Reshaping a nanobody against the protease Prp

The starting design was a nanobody of 115 residues, set against a helical stretch and neighbouring strands of Prp, a ribosomal processing cysteine protease from Eubacteriales. Nothing was tested at the bench: all structures and binding outcomes here were computed.

Target sequence: MITVTVFNKNNKIVGVQLEGHAEFGRRGRDIVCSAVSILYINLVNSLENFTDDEKELNGDKKINFQNVILKSMPSDKAELLFQSFLLGITTIEEKYGRKYILILNQEV

Starting nanobody: QVQLVESGGGLVQAGGSLRLSCAASGFTGPIPAMYWYRQAPGKEREWVAAIYSFLGTKEYADSVKGRFTISRDNAKNTVYLQMNSLKPEDTAVYYCYVISSTAYWGQGTQVTVSA

In silico complex, binder last:
């Protein structure tokens, strides 16, 4: 199962976090991990190339952990990119089922 | 801005039925997914059902499959949970959870199923 955490502040997304294993036996997991990974990579690249928002990137391959967190409230462009990411994640959840993706909300 | 108001909870005998509603207000954009969660006393909050806007897919936890039905009124931005064949173990606070521009939780509605 992949856990996608959406960090909120004042009703806006200020970051996202990916946790979990593309692990063991379930046919759909590898496809789901690949889809989530490309959405995350695209989000980070888009934030870097299309916005001036300052951000922190963290990752640890040993525990399958990655996040991107803005240092300030999002610009309009960053907000749209986070919303697009969340739309993509909910589309993957719909297509493959909640067995493989869990979306969490965390107020910061 | 966005507010979620659950209603329809109450006390019901085992084998009975209830229909929960969650009305979203202050909502100006599309709602790609709406969910029901529940939390029994002394337990963690658990997912119950989901409905999605893109394909219209409905999904259920194994513990409620065949007994619960999620549905949605797009004109009213309202999600429903029809709960049939209720069991004492269905006793919990039921929460609406909506994903839109970000994620929102409702306040919860109590469902109590007596033996």
């Amino acid at each position: 199962m992949i856990t996608v955490t959406v960090f909120n502040k004042n009703n806006k997304i200020v970051g996202v976090q990916l946790e979990g294993h593309a692990e063991f036996g379930r046919r759909g997991r590898d496809i789901v991990c690949s889809a989530v990974s490309i959405l995350y990579i695209n989000l980070v690249n888009s934030l870097e190339n299309f916005t001036d928002d300052e951000k922190e990137l963290n990752g640890d391959k040993k525990i399958n952990f990655q996040n991107v967190i803005l240092k300030s409230m999002p610009s309009d462009k960053a907000e749209l990119l986070f919303q697009s990411f969340l739309l993509g994640i909910t589309t993957i959840e719909e297509k493959y089922g909640r067995k493989y993706i869990l979306i969490l909300n965390q107020e910061v | 801005q966005v507010q979620l108001v659950e209603s329809g909870g109450g006390l019901v005998q085992a084998g009975g039925s209830l229909r929960l509603s969650c009305a979203a207000s202050g909502f100006t954009g599309p709602i790609p997914a709406m969910y029901w969660y529940r939390q029994a006393p002394g337990k963690e909050r658990e997912w119950v059902a989901a409905i999605y806007s893109f394909l219209g897919t409905k999904e259920y936890a194994d513990s409620v499959k065949g007994r619960f039905t999620i549905s949605r009124d797009n004109a009213k931005n309202t999600v429903y949970l029809q709960m049939n064949s209720l069991k004492p173990e269905d006793t919990a606070v039921y929460y609406c959870y909506v994903i839109s521009s970000t994620a929102y939780w409702g306040q919860g509605t109590q469902v109590t199923v007596s033996a």

Residues are numbered sequentially along each chain, not by an antibody scheme. The binder's Tyr35 (CDR1) and Tyr52 (CDR2) hydrogen-bonded to the target's helical Glu93. Further along CDR2, Phe54 touched the target's Thr91, and Leu55, Gly56 and Thr57 held its Glu94. The binder's Tyr37, Trp47 and Glu59 gathered around Arg98 in a target loop. In CDR3, Ile99 rested on the target's Leu86, Thr90 and Ile103, while Thr102 and Ala103 reached its Asn8, Asn11 and Asn105.

Every change below was made in the binder, on the current lead, meaning the best design up to that point.

Trial 1. The binder bearing Tyr52Ile was predicted to underperform the starting design by a wide margin. Tyrosine had hydrogen-bonded to the target's Glu93 and lain against Glu93 and Glu94. Isoleucine has neither ring nor hydroxyl, and the variant found no reliable pose.

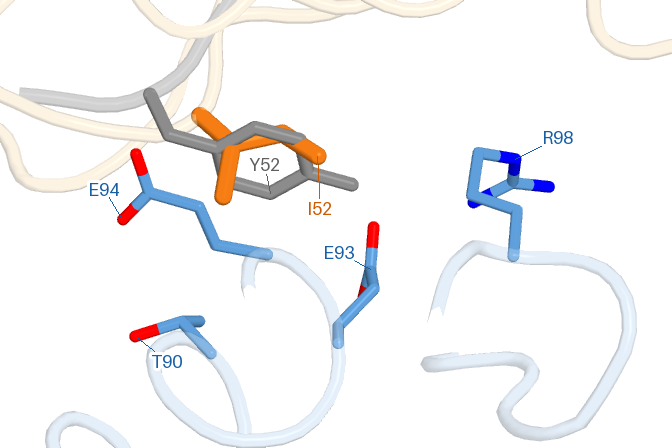
Tyr52Ile overlaid on the earlier pose near the target's Glu93 and Glu94, with the old side chain gray, the new one orange and target residues blue. In every panel, a dashed line is a polar contact in that particular model; the text follows the consensus of the predictions, so the two can differ.

Trial 2. If I had to sum up the prediction for Tyr52Arg, it'd be much worse. Arginine might seem a natural partner for the target's Glu93 and Glu94, but no convincing pose emerged. Positive charge apparently could not replace tyrosine's fit.

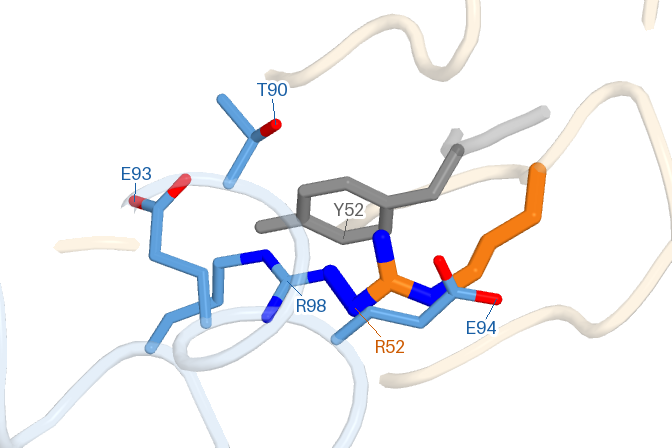
Tyr52Arg beside the target's Glu93, Glu94 and Arg98.

Trial 3. Tyr35Phe seemed to diminish predicted affinity. This CDR1 change removed only the hydroxyl that had bonded to the target's Glu93. That bond probably mattered, though the variant's placement was too uncertain to show what happened.

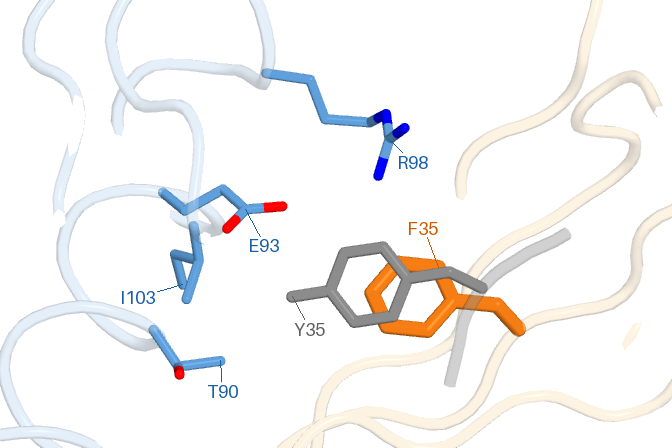
Tyr35Phe near the target's Glu93 and Arg98.

Trial 4. The Ser101Phe variant was predicted to bind about as strongly as the current lead. In CDR3, serine had only grazed the target's Ile13, Gln83 and Leu86. Phenylalanine leaned on Gln83 and made a backbone bond with Ile13, but these contacts brought no clear benefit, and serine stayed.

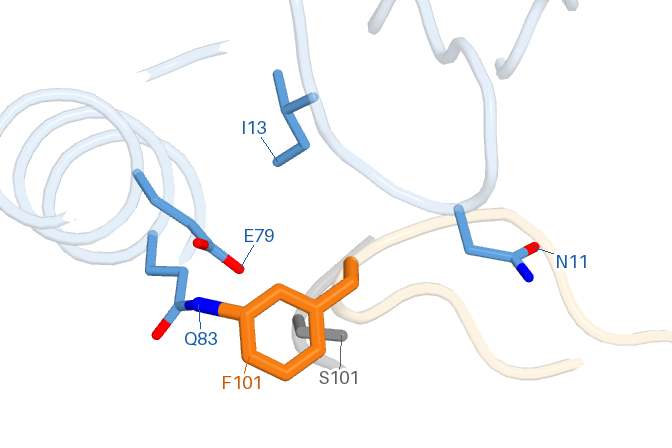
Ser101Phe with the target's Ile13 and Gln83.

Trial 5. Ile99Trp, compared with the current lead, produced looser modelled binding. Isoleucine had nestled against the target's Leu86, Thr90 and Ile103, whereas the tryptophan variant had no dependable pose. Its large ring system may have been too bulky for this mostly hydrophobic patch.

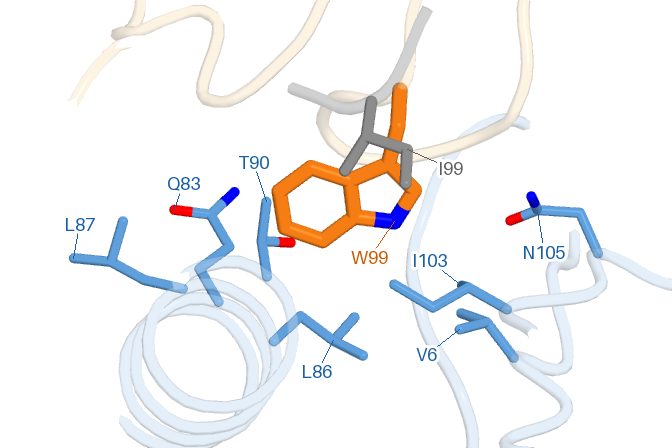
Ile99Trp among the target's Leu86, Thr90 and Ile103.

Trial 6. The Gly29Tyr variant's predicted binding far outperformed that of the current lead, and the change was carried forward. Glycine in CDR1 had made no lasting contact, while tyrosine reached the target's helical Gln83. The ring likely extended the interface onto unused surface, and replacing glycine may also have steadied the loop.

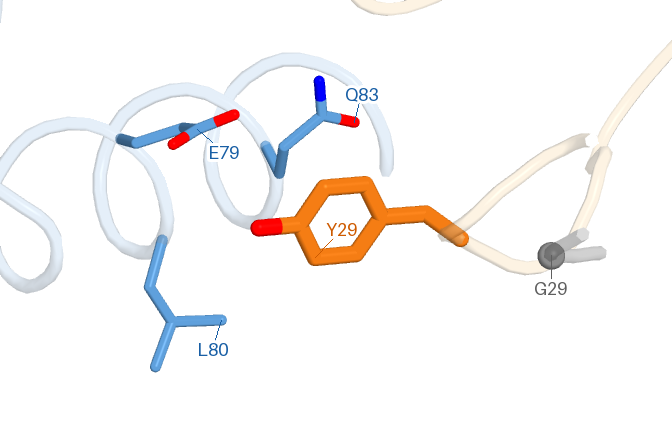
Gly29Tyr beside the target's Glu79, Leu80 and Gln83.

Trial 7. The binder bearing Tyr52Phe underperformed the new lead in the predictions. The ring still lay against the target's Thr90, Glu93 and Glu94, but the hydrogen bond to Glu93 was gone. The binder's Phe54 also lost touch with the target's Thr91, and its Glu59 stopped resting on Arg98, suggesting that the hydroxyl helped seat all of CDR2.

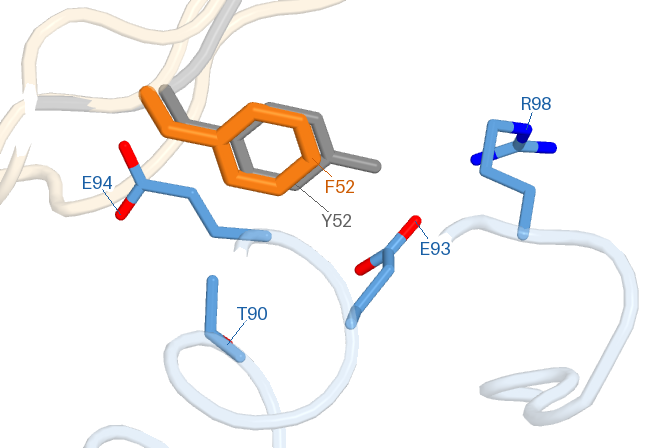
Tyr52Phe against the target's Thr90, Glu93 and Glu94.

Trial 8. In a word, the prediction for Phe54Leu was neutral. Phenylalanine had touched the target's Thr91 and made a backbone bond to Glu94, and leucine merely brushed both. Those contacts apparently contributed little. The lead was unchanged.

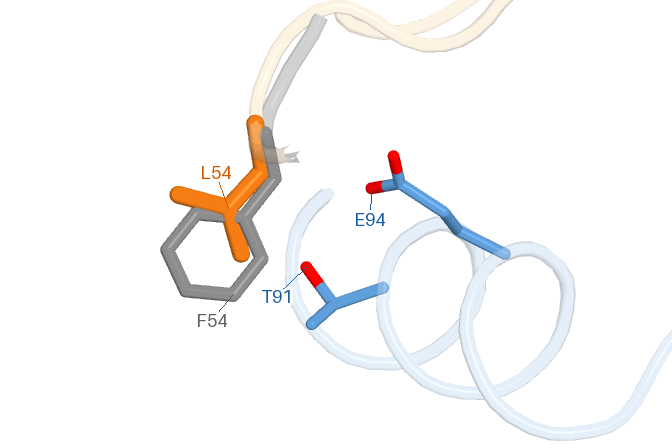
Phe54Leu near the target's Thr91 and Glu94.

Trial 9. Ser101Ala seemed to leave predicted affinity intact. In this lead, serine bonded to the backbone of the target's Asn11. Alanine instead touched Lys12 and made a backbone bond to Asn105, while the binder's Ile99 gained contact with the target's Leu104. The trade looked even, and serine remained.

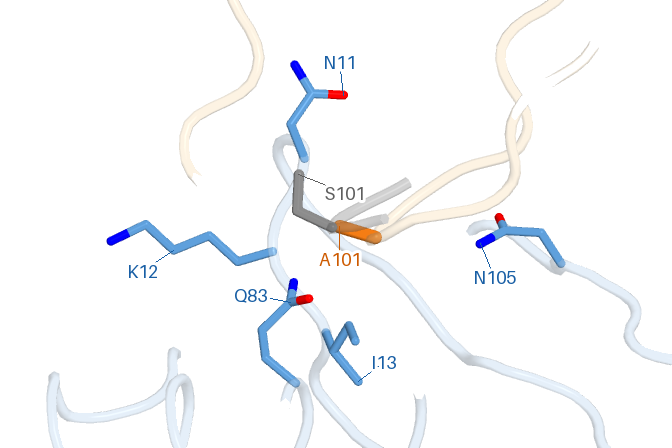
Ser101Ala with the target's Asn11, Lys12 and Asn105.

Trial 10. The Tyr52Val variant was predicted to bind far less strongly than the current lead. No trustworthy pose was found. Short, branched valine presumably could not cover the target's Thr90, Glu93 and Glu94 as tyrosine had, and its side chain offered no hydrogen bond.

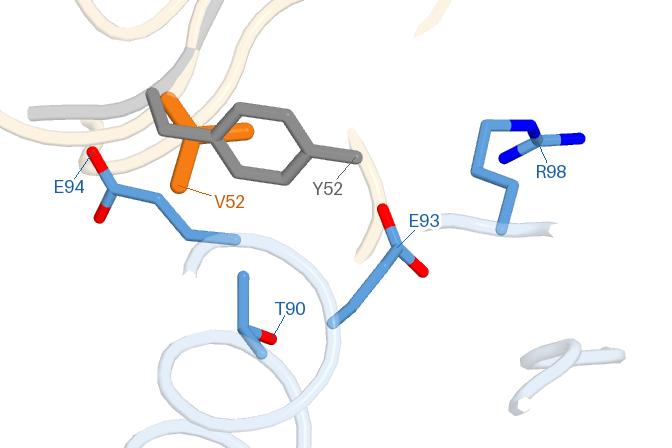
Tyr52Val overlaid on the earlier pose, near the target's Thr90, Glu93 and Glu94.

Trial 11. Tyr52Asn produced much looser computed binding than the current lead, again without a credible pose. Asparagine can donate a hydrogen bond, but it probably lacked both tyrosine's reach to the target's Glu93 and its broad ring surface.

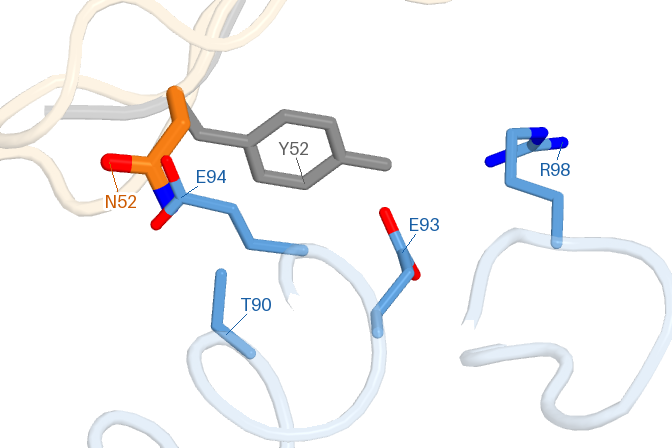
Tyr52Asn overlaid on the earlier pose, near the target's Glu93 and Glu94.

Trial 12. The Ile99Leu variant's modelled binding outperformed that of the current lead, so leucine was kept alongside Tyr29. In that lead, isoleucine had touched the target's Val6, Ile103 and Asn105. Leucine exchanged Ile103 for Leu86, and the binder's Tyr29 gained a hydrogen bond to the target's Glu79. Moving the branch one carbon outward perhaps fitted the space between helix and strands better.

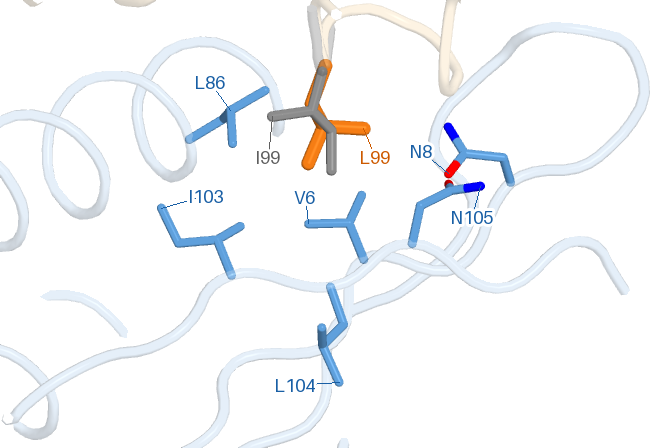
Ile99Leu among the target's Val6, Leu86, Ile103 and Asn105.

Trial 13. The binder bearing Tyr97Phe was predicted to fall short of the current lead. This CDR3 tyrosine had only skimmed the target's Asn105, and phenylalanine made no steady contact. So faint a local loss hardly explained the result, though the binder's Tyr29 also lost its bond to the target's Glu79.

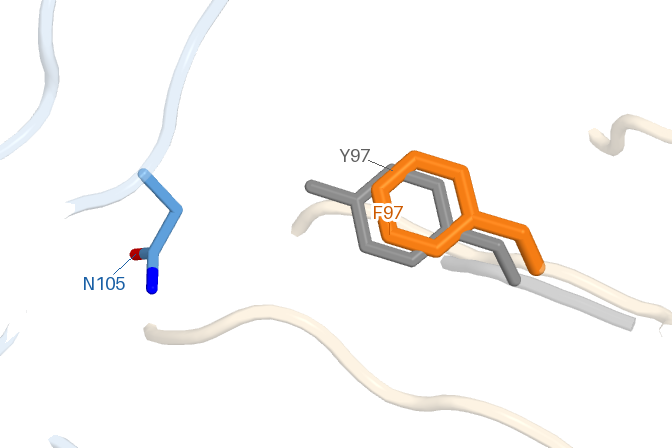
Tyr97Phe near the target's Asn105.

Trial 14. My one-word summary of the prediction for Pro32Leu would be worse. The CDR1 proline had touched the target's Thr90, and leucine added Leu86 and Leu87. However, the binder's Leu99 lost the target's Leu86 and Asn105, and its Ser101 lost the bond to Asn11. The longer side chain may have crowded CDR3 out.

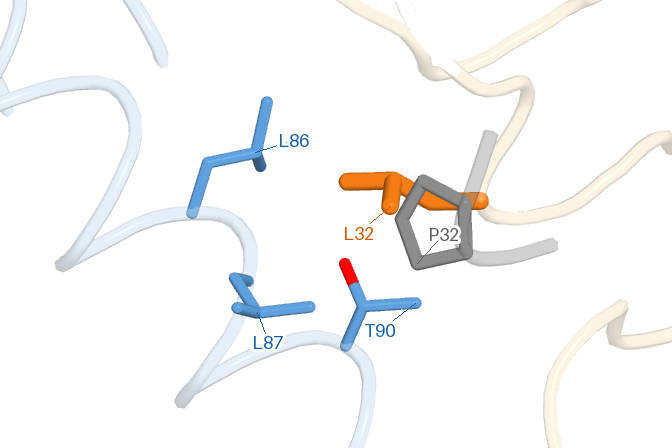
Pro32Leu against the target's Leu86, Leu87 and Thr90.

Trial 15. Phe54Met appeared to leave computed affinity about where it was. Phenylalanine had rested on the target's Thr91, while methionine made only glancing contact with Thr91 and Glu94. As with leucine, the ring seemed dispensable, but the change was not adopted.

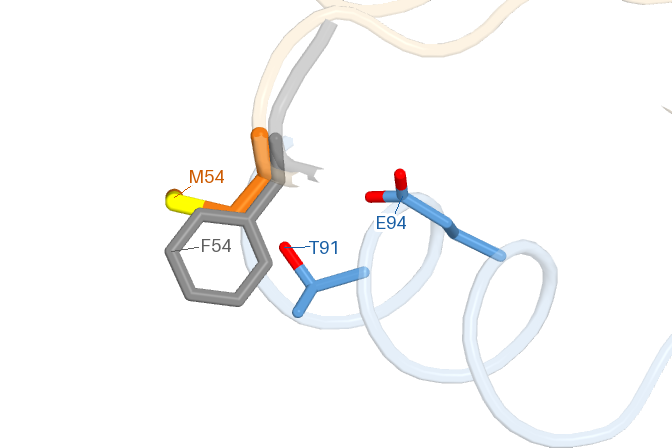
Phe54Met near the target's Thr91 and Glu94.

Trial 16. The Ala103Pro variant was expected to bind less strongly than the current lead. Both residues touched the target's Asn105, but the binder's Ser101 switched its hydrogen bond from the backbone of the target's Asn11 to Gln83. Proline's constrained backbone may have bent CDR3 unfavorably.

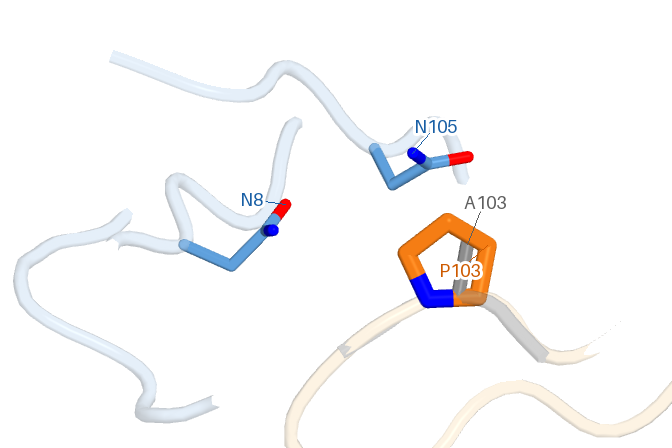
Ala103Pro beside the target's Asn8 and Asn105.

Trial 17. Leu99Val gave far looser predicted binding than the current lead. Valine kept the target's Leu86 and picked up Ile103, but lost Val6 and Asn105. New contacts appeared elsewhere, including a bond from the binder's Tyr97 to the target's Asn105, while Tyr29 lost its bond to Glu79, Tyr52 left Thr90 and Glu59 left Gly97. Valine was probably too short, letting the whole binder shift.

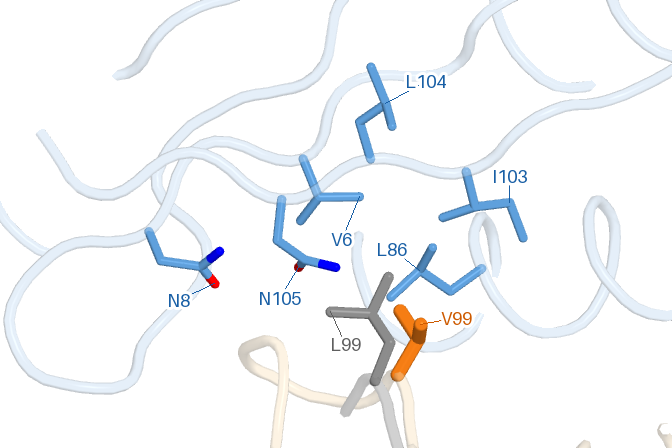
Leu99Val among the target's Val6, Leu86, Ile103 and Asn105.

Trial 18. The Tyr35Phe variant, now built on the improved design, fell far below the current lead in predicted binding. Without the hydroxyl's bond to the target's Glu93, the ring only brushed Glu93 and Arg98. The binder's Tyr29 and Tyr37 also lost their bonds to the target's Glu79 and Arg98 respectively, and its Glu59 left Gly97. This hydroxyl seemed to help hold the wider interface in register.

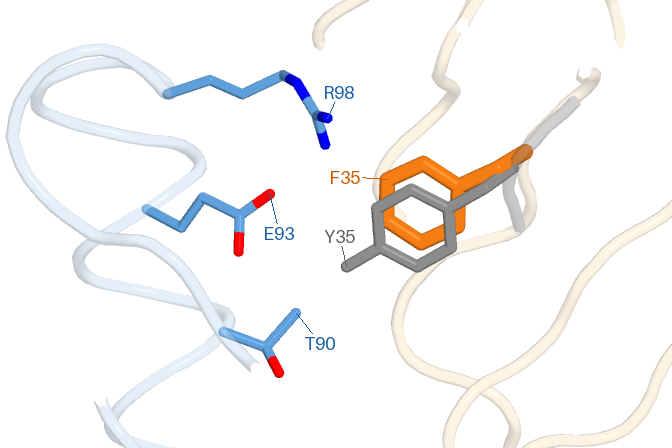
Tyr35Phe near the target's Thr90, Glu93 and Arg98.

The best design overall carried Gly29Tyr and Ile99Leu. It was predicted to bind far better than the start, with an interface modelled at moderate confidence.

Final nanobody: QVQLVESGGGLVQAGGSLRLSCAASGFTYPIPAMYWYRQAPGKEREWVAAIYSFLGTKEYADSVKGRFTISRDNAKNTVYLQMNSLKPEDTAVYYCYVLSSTAYWGQGTQVTVSA

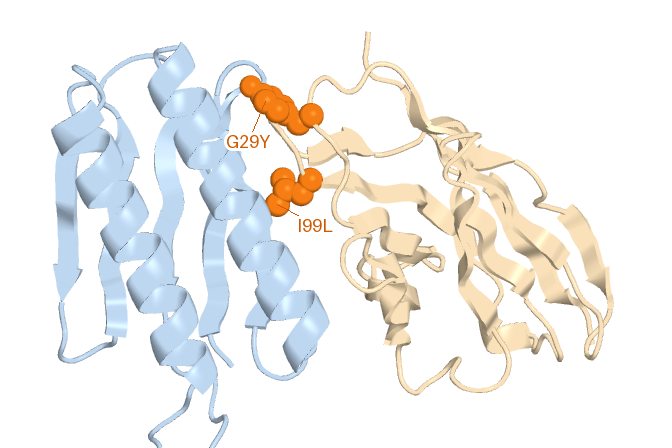
The final complex, with the target pale blue, the binder pale orange and the side chains at Tyr29 and Leu99 as orange spheres.

For this target, the predictions favored tyrosines at binder positions 35 and 52, both hydrogen-bonding to the target's Glu93. Phenylalanine fell short at each, and aliphatic, small polar or positively charged replacements at 52 fared far worse. They also favored tyrosine at 29, reaching the target's Glu79 and Gln83, and leucine at 99, against its Val6, Leu86 and Asn105. Isoleucine served less well at 99, and both tryptophan and valine were best avoided.

The binder's Pro32, Tyr97 and Ala103 were better left alone, judging by the single replacement tried at each, whereas positions 54 and 101 tolerated those tested. The binder's contacts from residues 55 to 57 with the target's Glu94, and from residues 37, 47 and 59 with its Arg98, were present in both the starting and final designs, but those positions were never varied. Overall, the predictions favored keeping the tyrosine anchors, filling the hydrophobic patch with a medium-sized side chain, and adding contacts only where they did not displace existing ones.